# Designing a nanobody against 3-dehydroquinate dehydratase

The target is 3-dehydroquinate dehydratase from Rhodanobacteraceae.

Target sequence: MSILIVHGPHAAGHSPTQDLLRQLQQQAHAAGRMLELRTCGDLRDFVVQVCAANSDRTDMVLLDPGDLSPQIRAHPEAGLADALDQLDAPYIEVHEAFGAELERGASIHHAPVATVIINGNIASSYRIGLSIALRQLAADHRRNDGTPVQPNGPQDSEVVPRSSVSG

Starting nanobody (both chains are numbered sequentially): DVQLVESGGGVVQPGGSLRLSCVASGYTVSDVINGWYRQAPGKEREKVAHINRRGDTLYADSAKGRFTISRDESKNTVYLQMNSLRPEDTAAYYCRANDKDSNRIYWGQGTLVTVSS

Predicted structure:
């Protein structure tokens, strides 16, 4: 039960801070999930880590290509599209710049669960992306139970039906 | 219309074997990523194995060396051969199809496996 962040290179001062990563780990832990981070220095390493997510017990991937987005578009032979196509876990893209999103690449066959772009603010993109991931994993857990779905609080069906009886 | 129907579960003694089957309709098993998952009482559902569209297999550590995922395209069926079964393998087992082209995931209804003496 884990969420994997695959983290590409960012310009100085634009990387997720250590405090942000601690906050995200605390949030995931409070929801009963482990959060793992794989830092990648180049496109080859980024593709390797996406492929490796299949060998881990990864339930969701947060994909942060950082500065790699133009290289990914320019170098389809690096194999990221195929790696995403074979990835069994769903994924969410997080970005700090419009136009950085990978899902518009010519060779990518399916969309992520979500693409989060908060211009100039990678931290907000991570927070929103993690919230989406946790909500999706909670929904998937309910469907996998095999019994009537109950969220982490009262369902609407637990409300007493509005019927009035007048004697 | 998409359906996944599991069968082959049952009660077996420790050390025994079972073969689970998942018969698919509405899609071709070689066009999707096929998986087997299990959920023991009071536990979260966990991946046991998957076979991707190229035929590459992956196993959870708890299953390696004892379980084998396979598919038979002529019968449109995915199998999980479970050997050397242990009480901790007791769970409901579910097959899962991940159709990357449509971005849809399909689940079977489950088949119960109980390992006890």
């Amino acid at each position: 039960m884990s969420i994997l962040i695959v983290h590409g290179p960012h310009a100085a001062g634009h990387s997720p801070t250590q405090d942000l990563l601690r906050q995200l780990q605390q949030q995931a832990h409070a929801a009963g999930r482990m959060l793992e981070l794989r830092t990648c220095g180049d496109l080859r390493d980024f593709v390797v880590q996406v492929c490796a997510a299949n060998s881990d017990r990864t339930d969701m991937v947060l994909l942060d290509p950082g500065d790699l987005s133009p290289q990914i578009r320019a170098h389809p032979e690096a194999g990221l599209a195929d790696a995403l196509d074979q990835l069994d876990a769903p994924y969410i893209e997080v970005h700090e710049a419009f136009g950085a999103e990978l899902e518009r690449g010519a060779s990518i066959h399916h969309a992520p669960v979500a693409t989060v772009i908060i211009n100039g603010n990678i931290a907000s993109s991570y927070r929103i992306g993690l919230s989406i991931a946790l909500r999706q994993l909670a929904a998937d857990h309910r469907r996998n139970d095999g019994t009537p779905v109950q969220p982490n609080g009262p369902q609407d069906s637990e409300v007493v039906p509005r019927s009035s009886v007048s004697g | 219309d998409v359906q996944l129907v599991e069968s082959g579960g049952g009660v077996v003694q420790p050390g025994g074997s079972l073969r689970l089957s998942c018969v698919a309709s509405g899609y071709t098993v070689s066009d999707v990523i096929n998986g087997w998952y299990r959920q023991a009482p009071g536990k979260e559902r966990e991946k046991v194995a998957h076979i991707n569209r190229r035929g590459d297999t992956l196993y959870a550590d708890s299953a390696k060396g004892r379980f084998t995922i396979s598919r038979d395209e002529s019968k449109n069926t995915v199998y999980l051969q479970m050997n050397s079964l242990r009480p901790e393998d007791t769970a409901a087992y579910y097959c899962r199809a991940n159709d990357k082209d449509s971005n849809r995931i399909y689940w079977g209804q489950g088949t119960l496996v109980t390992v006890s003496s």

Every structure and outcome here is a computed prediction, with no laboratory measurement behind it.

## Round 1: R96N

Binder R96, in CDR3, forms a salt bridge with target D88. In this round, R96N renders the binder far less sticky in the prediction, and no reliable pose emerges. Asparagine is shorter and neutral, so it probably cannot replace arginine's pairing with the carboxylate. R96 stays.

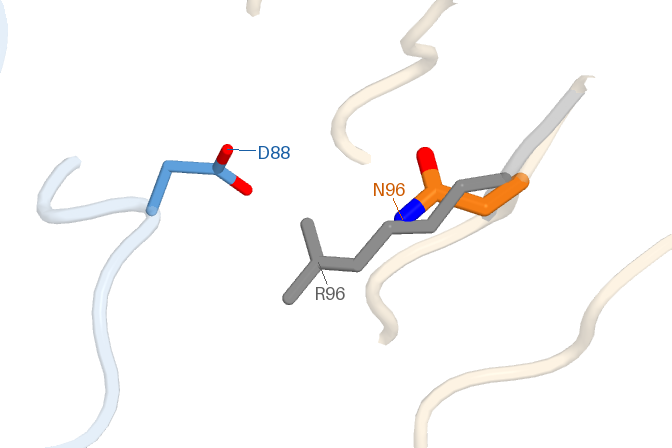
R96N near target D88, overlaid on the earlier pose, with the old side chain gray, the new one orange and target residues blue. Dashes in these pictures mark polar contacts in a single prediction; some don't hold up in repeat predictions, and the text doesn't count them.

## Round 2: I33F/R54V

I33, in CDR1, rests against target D88, while R54, in CDR2, forms a salt bridge with target D82. Predicted binding is enhanced by the pair, which enters the baseline.

F33 lies against target Q86 and D88, and V54 has no lasting contact. The pose moves, adding hydrogen bonds from binder N52 to target Q86, binder K100 to the target's D85 backbone, and binder N103 to its A111 backbone. The broader ring may cover this loop better, but neither substitution can be credited alone.

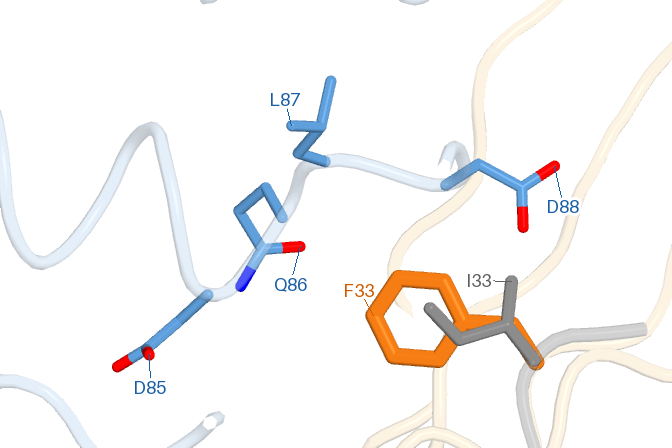
I33F beside target Q86 and D88, with the old binder overlaid on the new pose.

## Round 3: N52A

N52, in CDR2, hydrogen-bonds to target Q86. N52A seems binding-neutral in the model. Alanine only grazes Q86 and the pose shifts, suggesting that this hydrogen bond is dispensable. The baseline keeps N52.

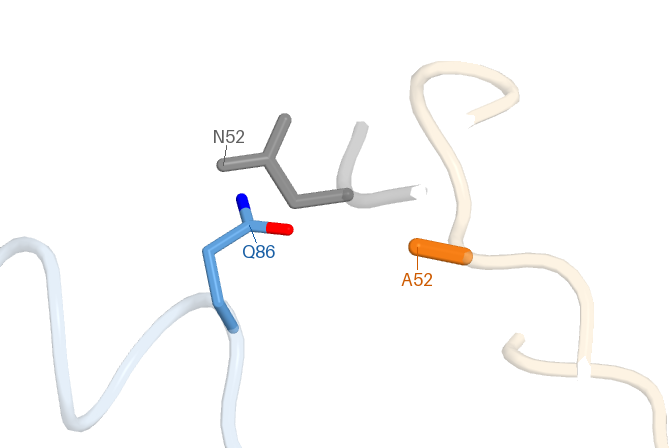
N52A beside target Q86.

## Round 4: D56E/Y106L

D56, in CDR2, brushes target Q86, and Y106, in CDR3, leans on target R143. The pair renders the modelled binder less sticky and leaves its placement uncertain. Losing an aromatic face against arginine could matter, but so could the longer acid. Neither is kept.

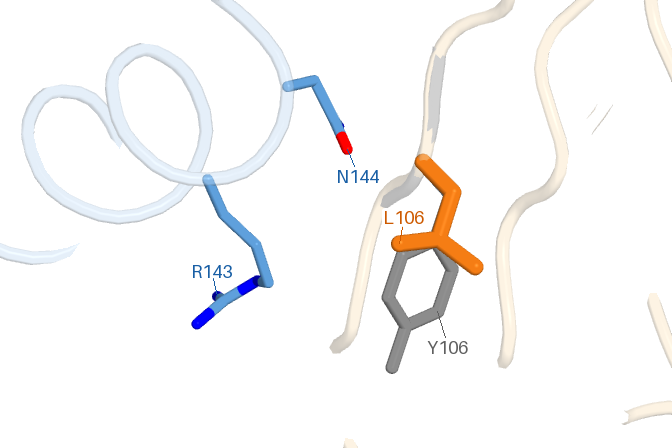
Y106L near target R143 and N144, overlaid on the earlier pose.

## Round 5: N103L

N103, in CDR3, hydrogen-bonds to the backbone of target A111 and P112 and sits against V113, while its own backbone bonds to target Q136. Predicted binding is greatly diminished by N103L, with no dependable pose. Leucine is similar in size but lacks the amide, which points to the side-chain hydrogen bonds as important. N103 stays.

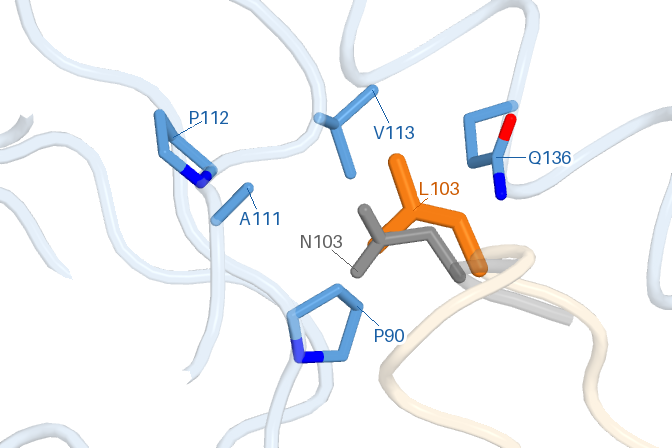
N103L near target A111, P112, V113 and Q136, overlaid on the earlier pose.

## Round 6: N103F

The same asparagine, bonded to the target's A111 and P112 backbone, now becomes aromatic. N103F seems to hurt modelled binding and is dropped.

The ring lies against target P112 and V113, and the bond to target Q136 survives. In the shifted pose, binder F33 reaches target H110, and binder K100 trades backbone partners, from target L84 and D85 to D88 and A89. The new packing apparently makes up only partly for the missing amide.

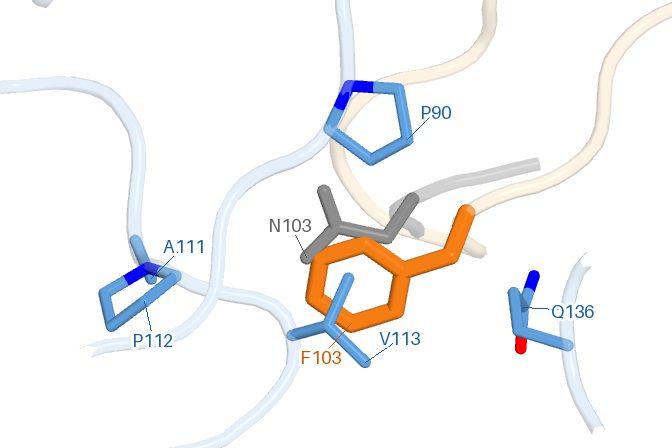
N103F beside target A111, P112, V113 and Q136.

## Round 7: F33R

Binder F33 covers target Q86 and D88. F33R renders the binder far less sticky in the prediction, which finds no convincing pose. Arginine might seem a natural partner for D88, but binder K47 and R96 already pair with that charge. This position probably needs nonpolar packing instead, and F33 remains.

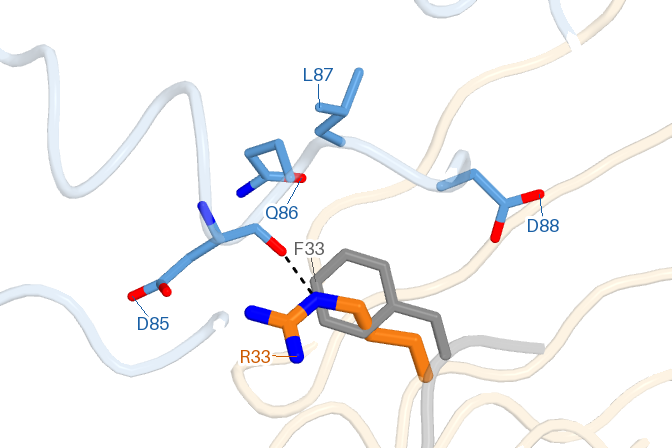
F33R near target Q86 and D88.

## Round 8: I105V

I105, in CDR3, makes only glancing contact with target P90 and D140. Predicted binding is enhanced by I105V, which joins the baseline.

Valine settles against P90, and as the pose adjusts, binder H50 gains a hydrogen bond to target D88. Removing one methylene group may let the binder seat more closely, benefiting contacts elsewhere.

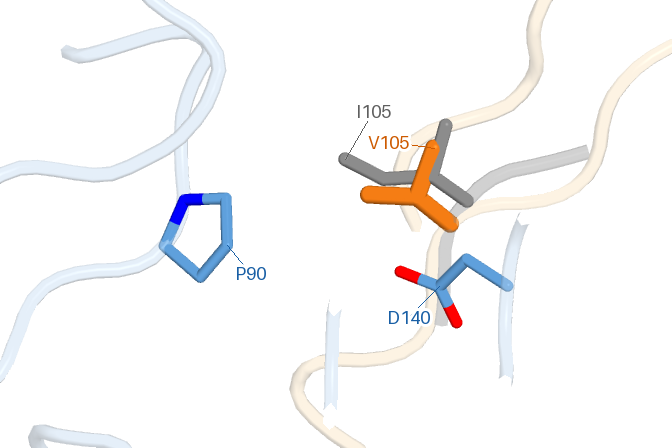
I105V beside target P90 and D140.

## Round 9: N103G

Binder N103 links to the target's A111 and P112 backbone and touches V113. N103G seems to hurt predicted binding severely, leaving no trustworthy pose. Glycine removes the side chain and may loosen the loop. Every replacement tried here lacks the amide, the likeliest common cause, so N103 stays.

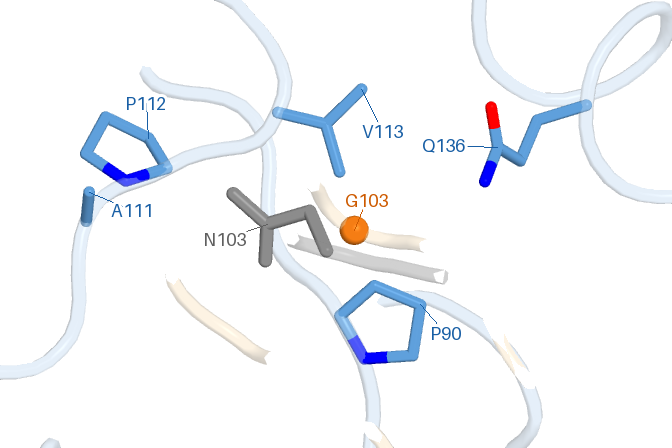
N103G near target A111, P112 and V113.

## Round 10: L58V/Y106I

L58, in CDR2, skims target N54, and binder Y106 rests on target R143. The pair renders the modelled binder far less sticky, without a settled pose. Both new side chains branch close to the backbone and may fit poorly, though their effects cannot be separated. The baseline is unchanged.

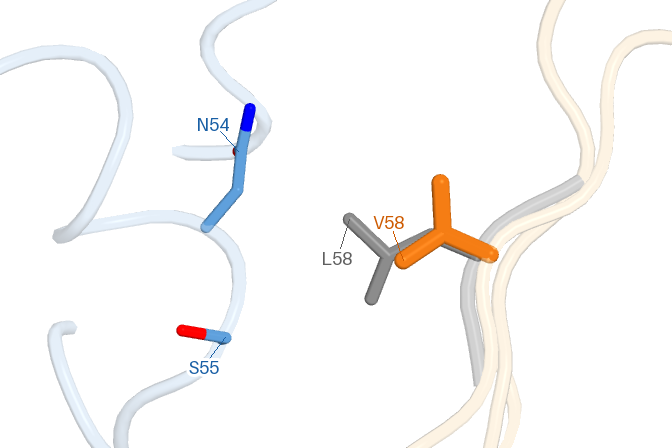
L58V near target N54 and S55, overlaid on the earlier pose.

## Round 11: N98F

N98, in CDR3, hydrogen-bonds to target D88. Predicted binding is greatly enhanced by N98F, which is carried forward.

The ring nestles against target D88, A89, P90 and H110. With the pose shifted, binder K100 gains a hydrogen bond to H110, binder W107 swaps its backbone bond to target N144 for packing, and binder Y106 leaves target R143. Filling this patch probably outweighs the lost bond, since D88 has other polar partners.

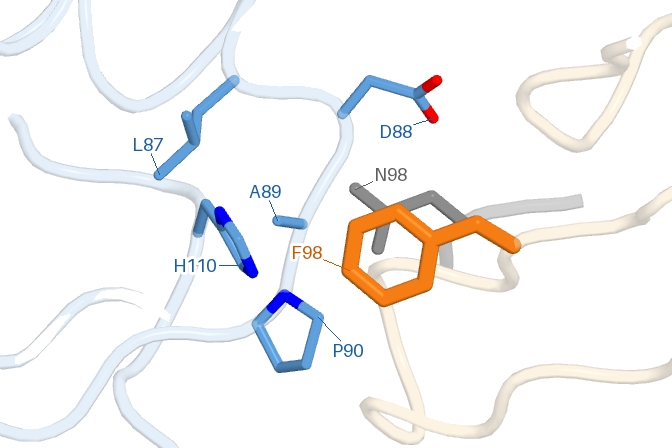
N98F among target D88, A89, P90 and H110.

## Round 12: F33Y

Binder F33 lies over target Q86 and D88. F33Y seems to hurt modelled binding badly and is discarded.

Tyrosine keeps that packing and adds a hydrogen bond to the target's D85 backbone, while the pose shifts and binder V105 meets target D140. These contacts do not explain the loss, although the hydroxyl may be costly to accommodate.

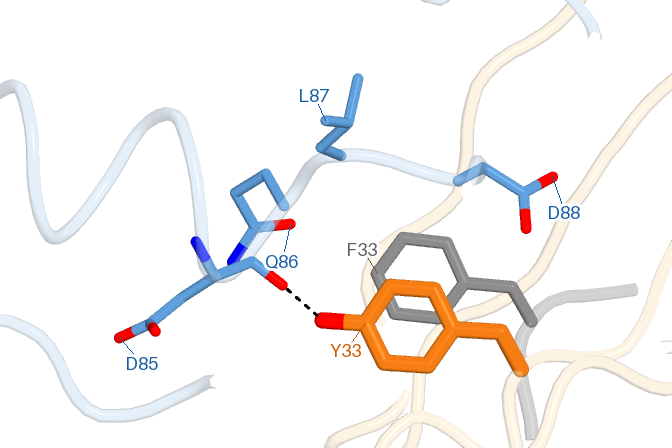
F33Y beside target D85, Q86 and D88.

## Round 13: R104W

R104, in CDR3, sits close to the like charge of target R143. R104W renders the binder far less sticky in the prediction, so R104 stays.

Tryptophan lies against R143 and removes the apparent repulsion, but the pose moves and binder N103 loses a hydrogen bond to target H110. The bulky ring may unsettle its sensitive neighbor.

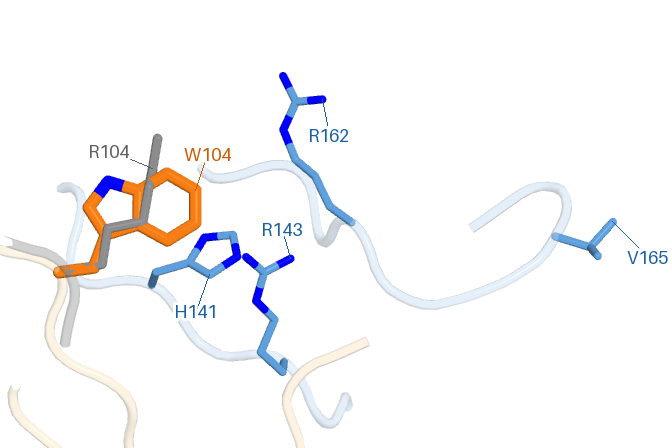
R104W near target H141 and R143.

## Round 14: V105Y/Y106Q

Binder V105 bonds through its backbone to target R143, and binder Y106 now has no stable contact. Predicted binding is greatly diminished by the pair, and neither is kept.

Y105 touches target D59, P90, L137 and D140, hydrogen-bonding with D59 and D140, while Q106 finds no steady partner. In the altered pose, binder F33 leaves target Q86 and D88, and binder E44 loses its bond to the target's M1 backbone. The large tyrosine may lever the binder away, though Y106Q could contribute.

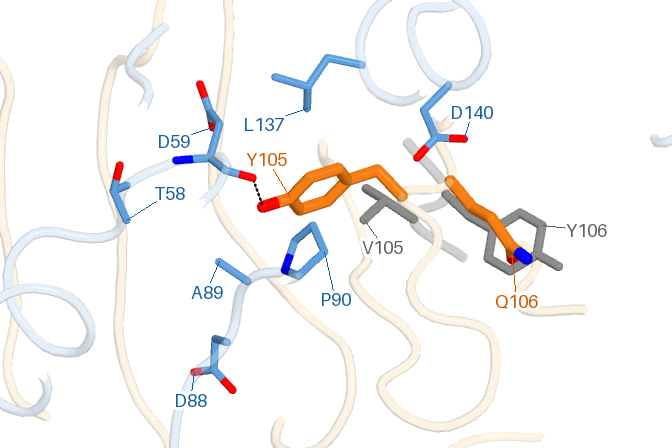
V105Y/Y106Q with target D59, P90, L137 and D140.

## Round 15: F98D

Binder F98 fills the patch formed by target D88, A89, P90 and H110. F98D seems to hurt predicted binding severely, and no credible pose results. Aspartate gives up the ring and would put a negative charge beside D88, both plausible penalties. F98 is retained.

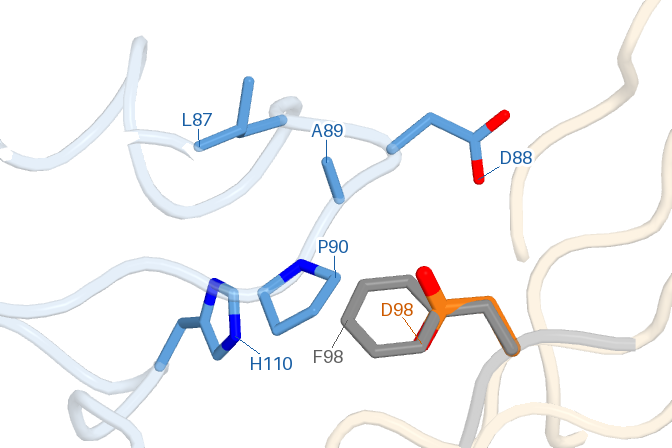
F98D near target D88, A89, P90 and H110, overlaid on the earlier pose.

## Round 16: V32Y/L58G

V32, in CDR1, has no persistent contact, while binder L58 rests on target N54. The pair renders the modelled binder less sticky and is set aside.

Neither new residue engages the target steadily. The pose slides, and binder H50 loses target N54 and D88. Binder K47 gains contact with target D56, but binder E46 also approaches that like charge. Leucine may have braced this edge, although V32Y could share the blame.

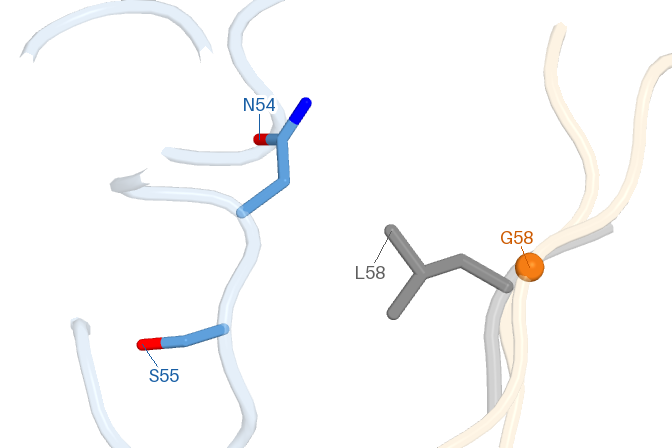
L58G near target N54 and S55.

## Round 17: Y106F

Binder Y106 has no enduring target contact. Predicted binding is essentially unaffected by Y106F. Phenylalanine also lacks a steady partner, and binder L58 loses its packing on target N54. The hydroxyl appears unnecessary, but the baseline keeps Y106.

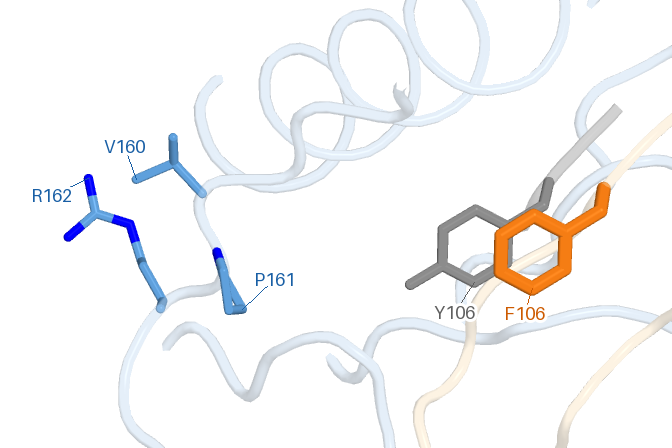
Y106F with target V160, P161 and R162.

## What the target favors

The best design carries I33F/R54V/N98F/I105V. It is predicted to bind far better than the start, with a confidently modelled interface.

Final sequence: DVQLVESGGGVVQPGGSLRLSCVASGYTVSDVFNGWYRQAPGKEREKVAHINRVGDTLYADSAKGRFTISRDESKNTVYLQMNSLRPEDTAAYYCRAFDKDSNRVYWGQGTLVTVSS

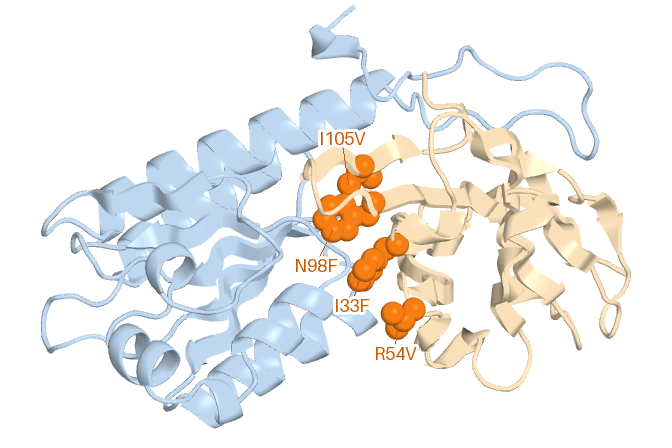
The final complex, with the target pale blue, the binder pale orange and side chains that differ from the start as orange spheres.

The predictions center on target D88 and its loop. They favor arginine at binder position 96 to pair with that carboxylate, alongside binder K47 and H50. They also favor phenylalanine at binder 98, against target D88, A89, P90 and H110, and at binder 33, over target Q86 and D88.

Nearby, the models prefer asparagine at binder 103 for hydrogen bonds around target H110 and A111, and a compact valine at binder 105. Binder K100 bonds to the target's loop backbone and binder E46 pairs with target R57, though neither is tested by substitution. The binder's N52 amide and Y106 hydroxyl appear optional.

The predictions argue against a short neutral residue at binder 96, an acid at 98, arginine or tyrosine at 33, loss of the amide at 103, and tryptophan at 104. Bulk at 105, smaller residues at 58 and nonaromatic residues at 106 are also suspect, though tested only in pairs. Above all, they favor preserving the fit around target D88 over collecting extra contacts.